Interviewer: A helix glutamine sits at the heart of this site on the energy transducer TonB, from an unclassified Paraburkholderia, and the starting nanobody surrounds it with hydrogen bonds.

The target sequence is STPPTGQILMTWQGRFIAHLARYQRFPAQAQRRGEQGVVMMNVTLSRTGQVLSMAIATTSGHADLDGQAQARITRAEPLPAFPPEITVQQMELLIPLRFTLQ

The starting nanobody is QVQLVESGGGSVQAGGSLRLSCAASGRTIEDFDLAWFRQAPGKERENVAVILWYVGLTYYAESVKGRFTISRDNAKNTVYLQMNSLKPEDTAVYYCAARIYEVTPSGEVTSEFYWGQGTQVTVSS

Co-folded model of the target and the binder:
């Protein structure tokens, strides 16, 4: 039988998370300063995973973390392509990029 | 561990409305994919609606689009399904589900799925 569309979207999101995790980098100077936070990124993505635009929707409060969040998206391009169940040619996504110290 | 408990199910005439609630305990739901599934007798379980936490999307099955609304209240740690314009074919056991992702130290992503017990919705013609 055909898998449910919602399950397909959850699987696609998992690939998204895994893909971006491969490009995680904590800036050395931010680590030395003890900086932490979440950058919310507004990313417009084509169905092939190209980043058409990106902007910081919510700052982490730290410019170097904000910059690293943007760089991470750039390094990770192309992002996972849309599954066929997403029929639009482009989509605006709101993505959390977390910077947490151990 | 996370526990999910549904409520709000019952019997209603066609054209009516019901609101299902799913209370989560054990962890806060802000980092969860949150979903409603349903299973009618003799049919496979199907996803009805989902909130994808990471990419920030909400999705509905075509059969319920425009009639059902999934939402969450992080302060109450609860997810809802508002069901309007109910039809007999909506009769099913409705399940709340949550999916939590973890990133290992090696960068690998794993996930766990949690299910509620289900609540019966019966729509009579």
């Amino acid at each position: 039988s055909t898998p449910p569309t919602g399950q397909i979207l959850m699987t696609w999101q998992g690939r998204f998370i895994a893909h971006l995790a491969r490009y995680q980098r904590f800036p050395a100077q931010a680590q030395r300063r003890g900086e932490q936070g979440v950058v919310m990124m507004n990313v417009t993505l084509s169905r092939t995973g190209q980043v058409l635009s990106m902007a910081i929707a919510t700052t982490s409060g730290h410019a170097d973390l904000d910059g690293q969040a943007q760089a991470r998206i750039t390094r990770a391009e192309p992002l996972p392509a849309f599954p066929p169940e997403i029929t639009v040619q482009q989509m605006e996504l709101l993505i959390p990029l977390r910077f947490t110290l151990q | 561990q996370v526990q999910l408990v549904e409520s709000g199910g019952g019997s209603v005439q066609a054209g009516g409305s019901l609101r299902l609630s799913c209370a989560a305990s054990g962890r806060t739901i802000e980092d969860f994919d949150l979903a409603w599934f349903r299973q009618a007798p003799g049919k496979e379980r199907e996803n009805v609606a989902v909130i994808l936490w990471y990419v920030g999307l909400t999705y509905y099955a075509e059969s319920v689009k425009g009639r059902f609304t999934i939402s969450r209240d992080n302060a109450k740690n609860t997810v809802y399904l508002q069901m309007n314009s109910l039809k007999p074919e909506d009769t099913a056991v409705y399940y709340c589900a949550a999916r939590i992702y973890e990133v290992t130290p090696s960068g690998e992503v794993t996930s766990e799925f949690y299910w509620g017990q289900g609540t019966q919705v019966t729509v009579s013609s």

How should we read the results?

Designer: Every structure and binding outcome here is a computed prediction, with no assay behind it. Numbering is sequential along each chain, so that glutamine is TonB's Gln13. Each mutant is compared with the parent, the best design so far.

Interviewer: In the binder's CDR2, Tyr54 lies against target Gln13, Phe16, Ile17, Leu20, Ile95 and Pro96, and Val55 against target Trp12, Gln13, Phe16 and Leu93. Would Y54F with V55L be an upgrade?

Designer: Yes, a predicted upgrade, and it becomes the parent. Phe54 keeps the ring's packing but loses a hydrogen bond to TonB's Pro96 backbone, while Leu55 holds the helix and releases TonB's Leu93 and Leu94. This greasy patch may suit more hydrophobic side chains, though the contacts alone don't explain the gain.

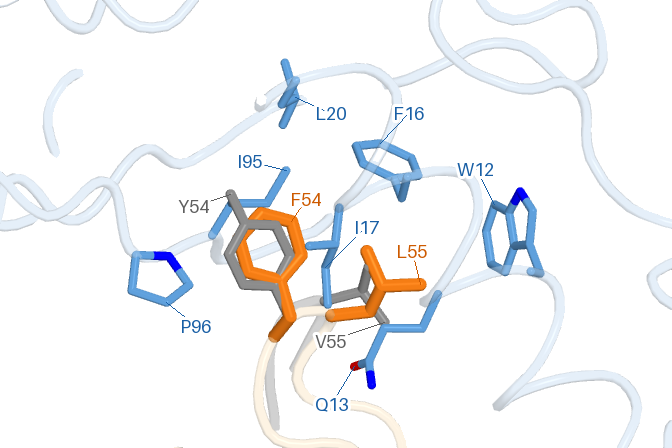
Y54F and V55L, old side chains gray and new ones orange, with target Trp12, Gln13, Phe16 and Pro96 in blue. Throughout, dashed lines are the polar contacts of just the one model drawn; the discussion ignores those that don't recur across predictions.

Interviewer: Leu55 now touches target Trp12, Gln13 and Phe16, and the binder's Arg99 rests on target Met10. Is the L55Y, R99K mutant worse at binding?

Designer: Yes, it is predicted to be worse. The binder shifts, Tyr55 moves to TonB's Leu94, and Lys99 finds no lasting partner. Tyrosine may be too bulky for leucine's place.

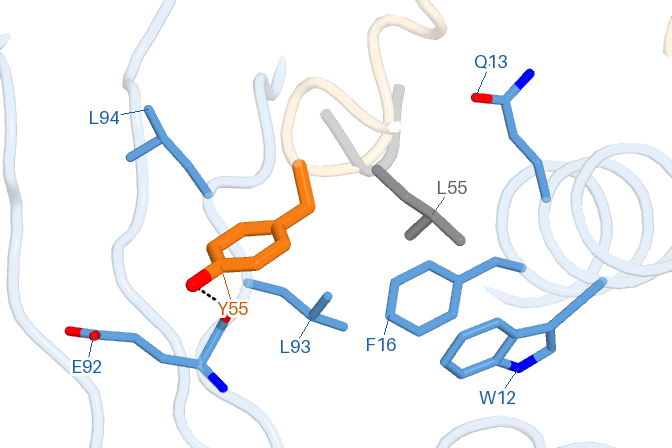
L55Y with target Trp12, Gln13, Phe16 and Leu94.

Interviewer: Asp33 in CDR1 hydrogen-bonds to TonB's Gln13, as does Leu55's backbone. Is D33V with L55V deleterious?

Designer: Yes, severely so in the prediction. In a shifted pose, Val33 meets target Met10 and Gln13, and Val55 only grazes target Leu94. Valine's side chain cannot replace aspartate's hydrogen bond, which probably contributes.

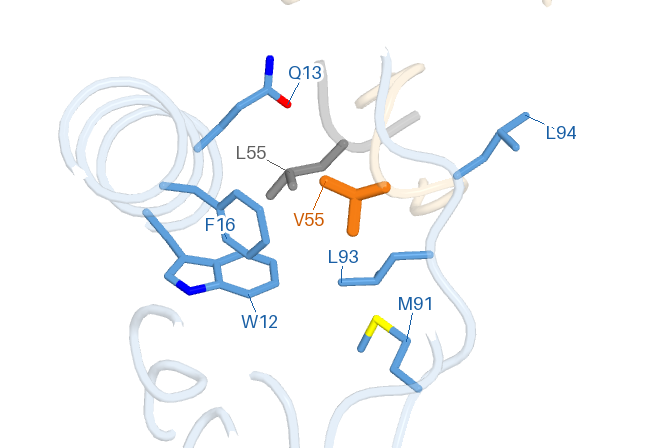
L55V with target Trp12, Gln13, Leu93 and Leu94.

Interviewer: The binder's Glu30 forms a salt bridge with target Arg98. Suppose E30D comes with D33R, again replacing Gln13's partner. An upgrade?

Designer: No, a large predicted downgrade, with no reliable placement of the binder. Arginine may crowd that glutamine, and the shorter acid may struggle to reach its partner.

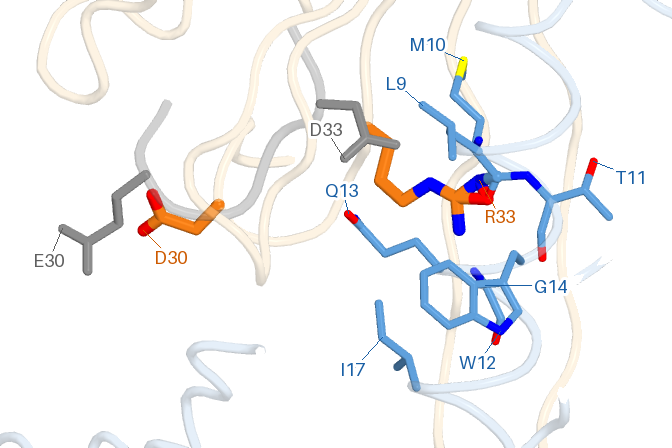
D33R and E30D with target Met10, Gln13 and Ile17.

Interviewer: Phe54 spans TonB's helix and strand, while Tyr101 in CDR3 hydrogen-bonds to target Gln13 and the Met10 backbone. Is F54I with Y101T worse than the parent?

Designer: Yes, predicted binding is far worse, and no trustworthy pose emerges. Two smaller side chains probably cannot cover what the rings do.

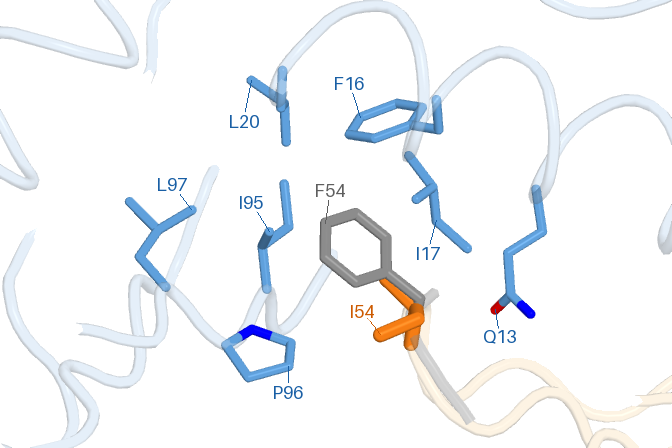
F54I with target Phe16, Ile17, Leu20 and Pro96.

Interviewer: D33L and L55I put leucine and isoleucine at two binder positions that contact target Gln13. Is that deleterious?

Designer: Yes, the computed loss is large, and the pose is too uncertain to read. Leucine lacks aspartate's polar tip, and isoleucine's branch near the backbone may fit poorly.

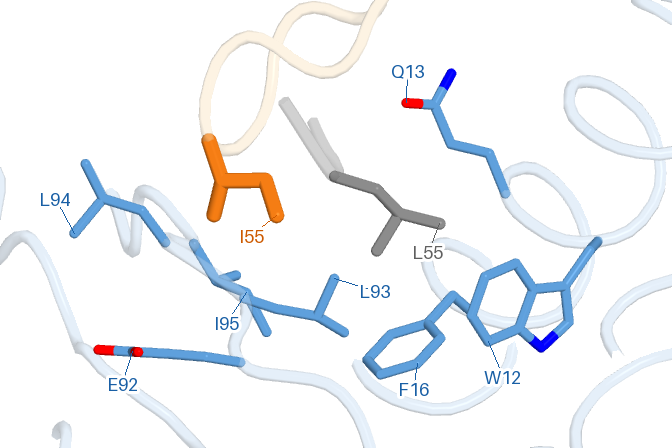
L55I with target Trp12, Gln13 and Phe16.

Interviewer: The binder's Leu52 covers target Leu9, Met10 and Gln13, and its Tyr59 covers target Pro4 through Gly6, plus Leu9. Would swapping in L52F and Y59N be an upgrade?

Designer: No, a predicted downgrade. Phe52 adds TonB's Gly6, but Asn59 retains only that glycine, and binder Val50 leaves target Met10. Losing tyrosine's broad face may outweigh the added contact.

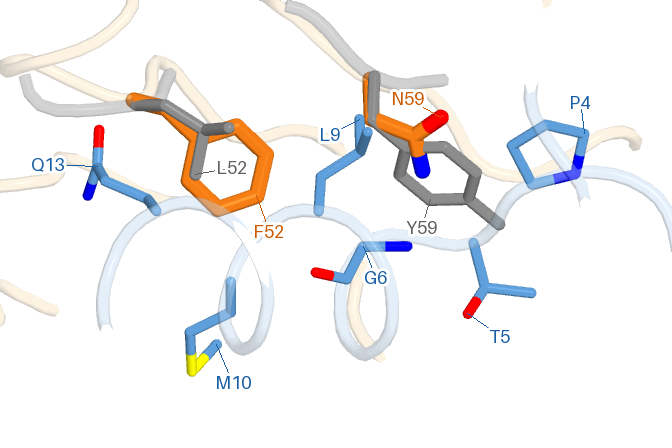
L52F and Y59N with target Pro4, Gly6, Leu9 and Met10.

Interviewer: Take L52F at that same helix contact, now with L57A, where the binder's leucine rests on target Met91 and Leu93. Is this mutant worse?

Designer: Yes, far worse as modelled. Ala57 just brushes TonB's Leu9, and the binder slides, taking Phe52 off target Gln13 and Phe54 off target Ile17 and Leu20. Leu57 may brace the loop against the strand.

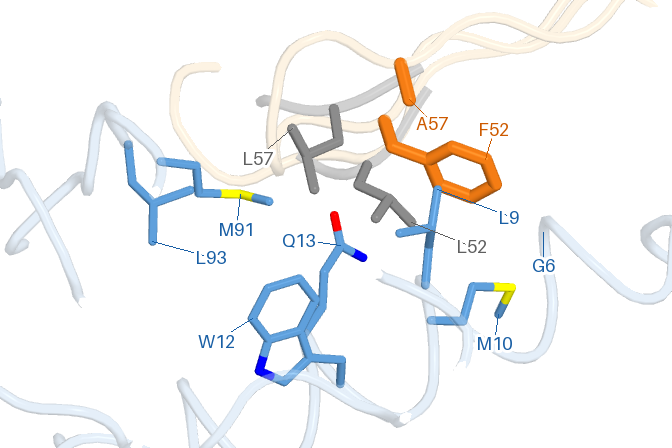
L52F and L57A with target Leu9, Met10, Met91 and Leu93.

Interviewer: Ile100 and Glu108 in CDR3 have no persistent contact with TonB. Is I100Y with E108G deleterious?

Designer: No, it is predicted to be strongly advantageous, and it becomes the parent. Tyr100 makes no stable contact either, Gly108 skims target Ala18, and binder Val109 trades target Ile17 for Gly14. That hardly explains so large a gain, though the loop may settle more comfortably.

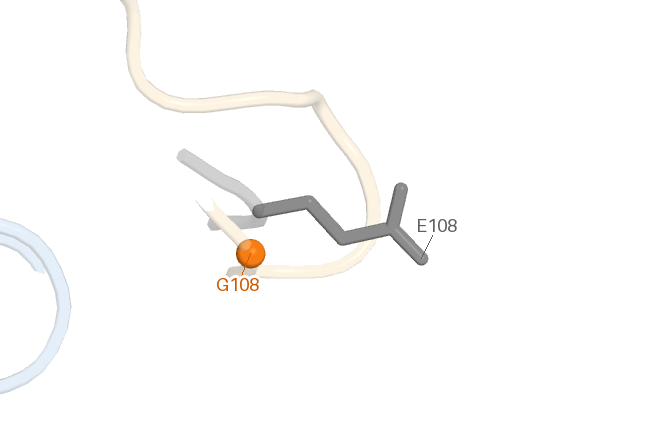
E108G, with no target residue near enough to draw.

Interviewer: Suppose E30D shortens the acid paired with target Arg98, and L55Y replaces the leucine on target Trp12 and Phe16. An upgrade?

Designer: No, a steep computed downgrade. The binder moves, with Asp30 on TonB's Val38 and Tyr55 on its Met40 and Leu94. Both Tyr55 mutants take that position off the helix, suggesting the ring fits badly there.

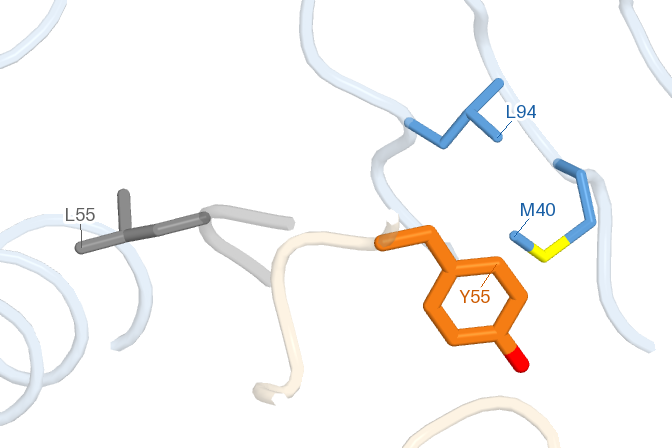
L55Y with target Met40 and Leu94.

Interviewer: In this parent, Leu57 touches target Trp12, Met91 and Leu93, and Tyr59 touches target Pro4 through Gly6. Is the L57Q, Y59R mutant worse?

Designer: Yes, it is expected to bind far worse. Gln57 keeps TonB's Leu93 and hydrogen-bonds to its Glu92 backbone, while Arg59 turns to its Leu9. The new bond apparently cannot repay the lost nonpolar packing.

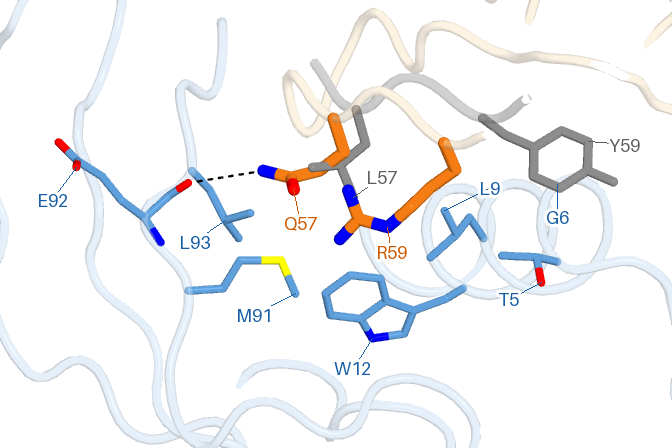
L57Q and Y59R with target Leu9, Trp12, Glu92 and Leu93.

Interviewer: What about Y59R, replacing the ring on that target loop, with F113I, replacing one on target Met10? Deleterious?

Designer: Yes, predicted binding falls. Arg59 again moves to TonB's Leu9, and the binder's Ile113, Val50 and Tyr101 all lose contacts with Met10. Uncovering the methionine is plausibly part of the cost.

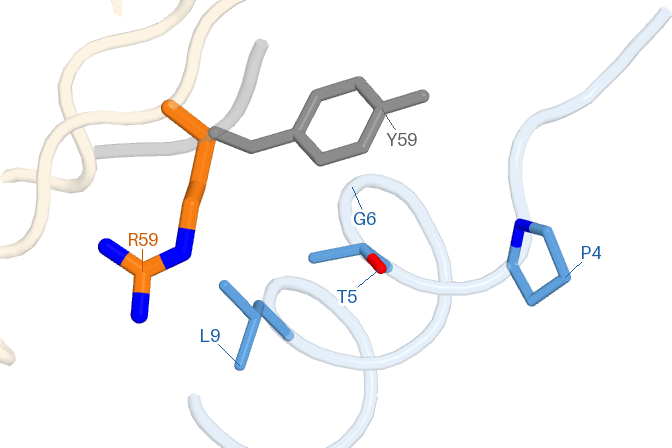
Y59R with target Pro4, Thr5, Gly6 and Leu9.

Interviewer: Leu55 sits on TonB's helix and Gly108 grazes its Ala18. Would restoring the starting residues, with L55V and G108E, be an upgrade?

Designer: No, a large predicted downgrade. Val55 keeps the helix contacts and adds target Leu93, while Glu108 has no stable partner. The contacts offer little explanation, but at least one of Leu55 and Gly108 seems to matter.

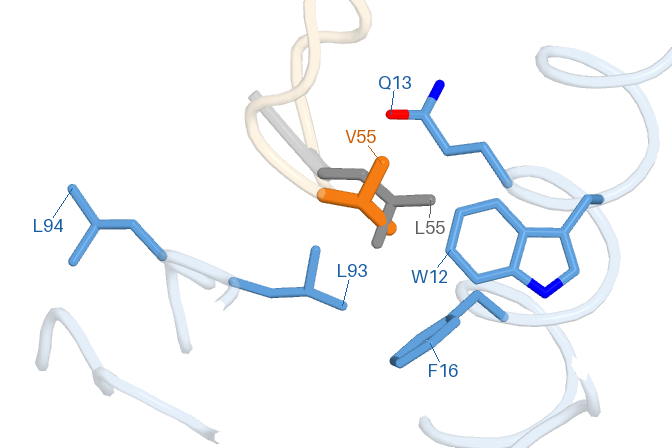
L55V with target Trp12, Gln13, Phe16 and Leu93.

Interviewer: L52I reshapes the side chain on target Leu9 and Met10, and F54W enlarges the ring on target Phe16 and Leu20. Is that worse than the parent?

Designer: Yes, far worse in the prediction. Both keep their partners, and only binder Trp53's contact with target Ile17 goes, so the cause is unclear. Exact shape may matter in this snug region.

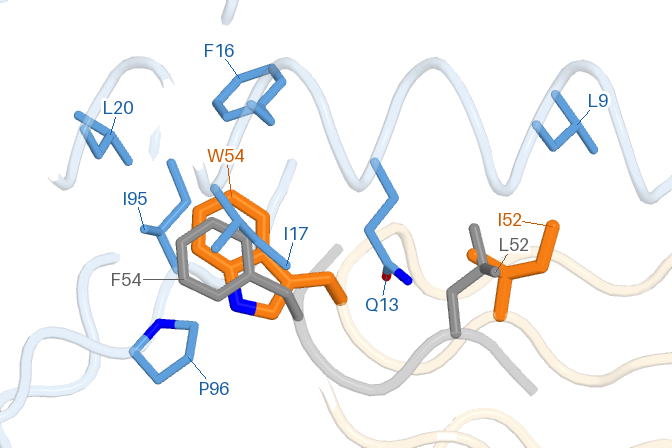
F54W and L52I with target Leu9, Gln13, Phe16 and Ile17.

Interviewer: The binder's Arg99 leans on target Met10, and its Thr104 has no regular contact. Is R99P with T104G deleterious?

Designer: Yes, the modelled penalty is heavy. Pro99 still touches Met10, but Tyr101 loses its hydrogen bond there and its contact with target Gly14, and binder Val103 leaves target Ala21. Proline restricts a backbone and glycine loosens it, so either could distort CDR3.

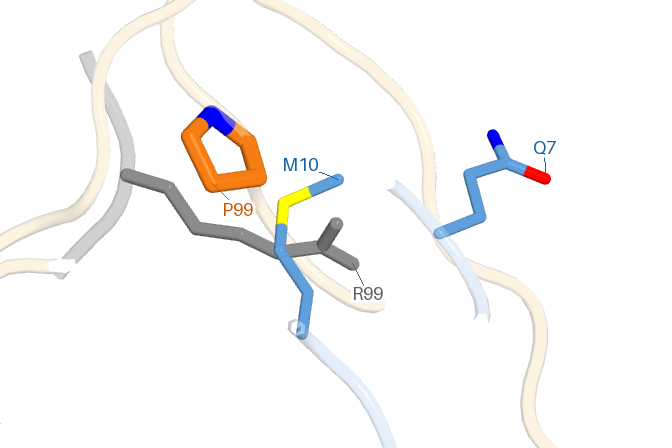
R99P with target Gln7 and Met10.

Interviewer: Suppose D33K and L55H replace the acid on target Gln13 and the leucine on target Trp12 and Phe16. An upgrade?

Designer: No, a major predicted downgrade, without a dependable pose. Lysine cannot accept a hydrogen bond as aspartate can, and histidine may be too polar for leucine's place.

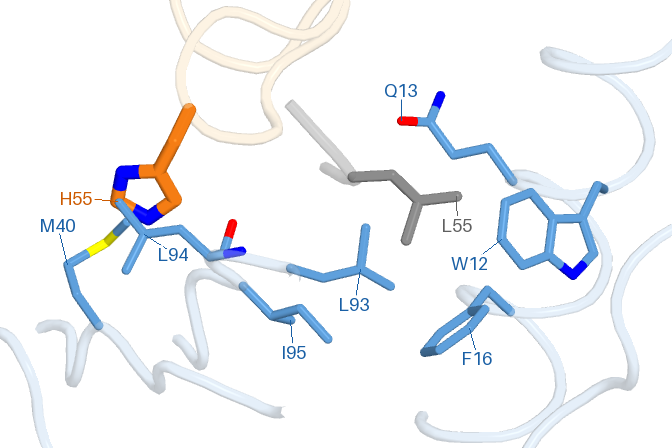
L55H with target Trp12, Gln13 and Phe16.

Interviewer: Which design comes out best?

Designer: The one carrying Y54F, V55L, I100Y and E108G. It is predicted to bind far better than the start, with a confidently modelled interface.

Its sequence is QVQLVESGGGSVQAGGSLRLSCAASGRTIEDFDLAWFRQAPGKERENVAVILWFLGLTYYAESVKGRFTISRDNAKNTVYLQMNSLKPEDTAVYYCAARYYEVTPSGGVTSEFYWGQGTQVTVSS

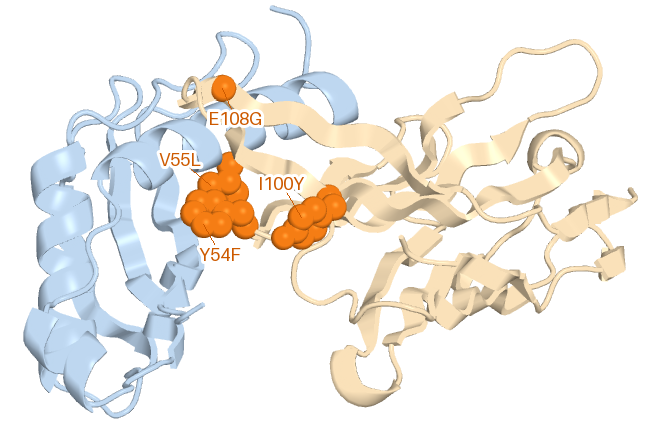
The final complex, with TonB pale blue, the nanobody pale orange and side chains that differ from the start as orange spheres.

Interviewer: So what does this target want from a binder?

Designer: Every mutant pairs two mutations, so individual preferences are inferences. The predictions favor hydrogen bonds to TonB's Gln13 from the binder's Asp33, Tyr101 and CDR2 backbone, enclosed by well-fitted nonpolar side chains. On the binder, that means phenylalanine at 54, leucines at 52, 55 and 57, and tyrosine at 59. Its Val50, Arg99 and Phe113 cover target Met10, and its Glu30 pairs with target Arg98. Tyr100 and Gly108 are favored together in CDR3, despite little direct contact.

The predictions argue against hydrophobic or positive residues at binder position 33, rings or branching near the backbone at 52 and 55, and isoleucine or tryptophan at 54. They also disfavor small or polar replacements at 57, losing the ring at 59, and proline at 99 paired with glycine at 104.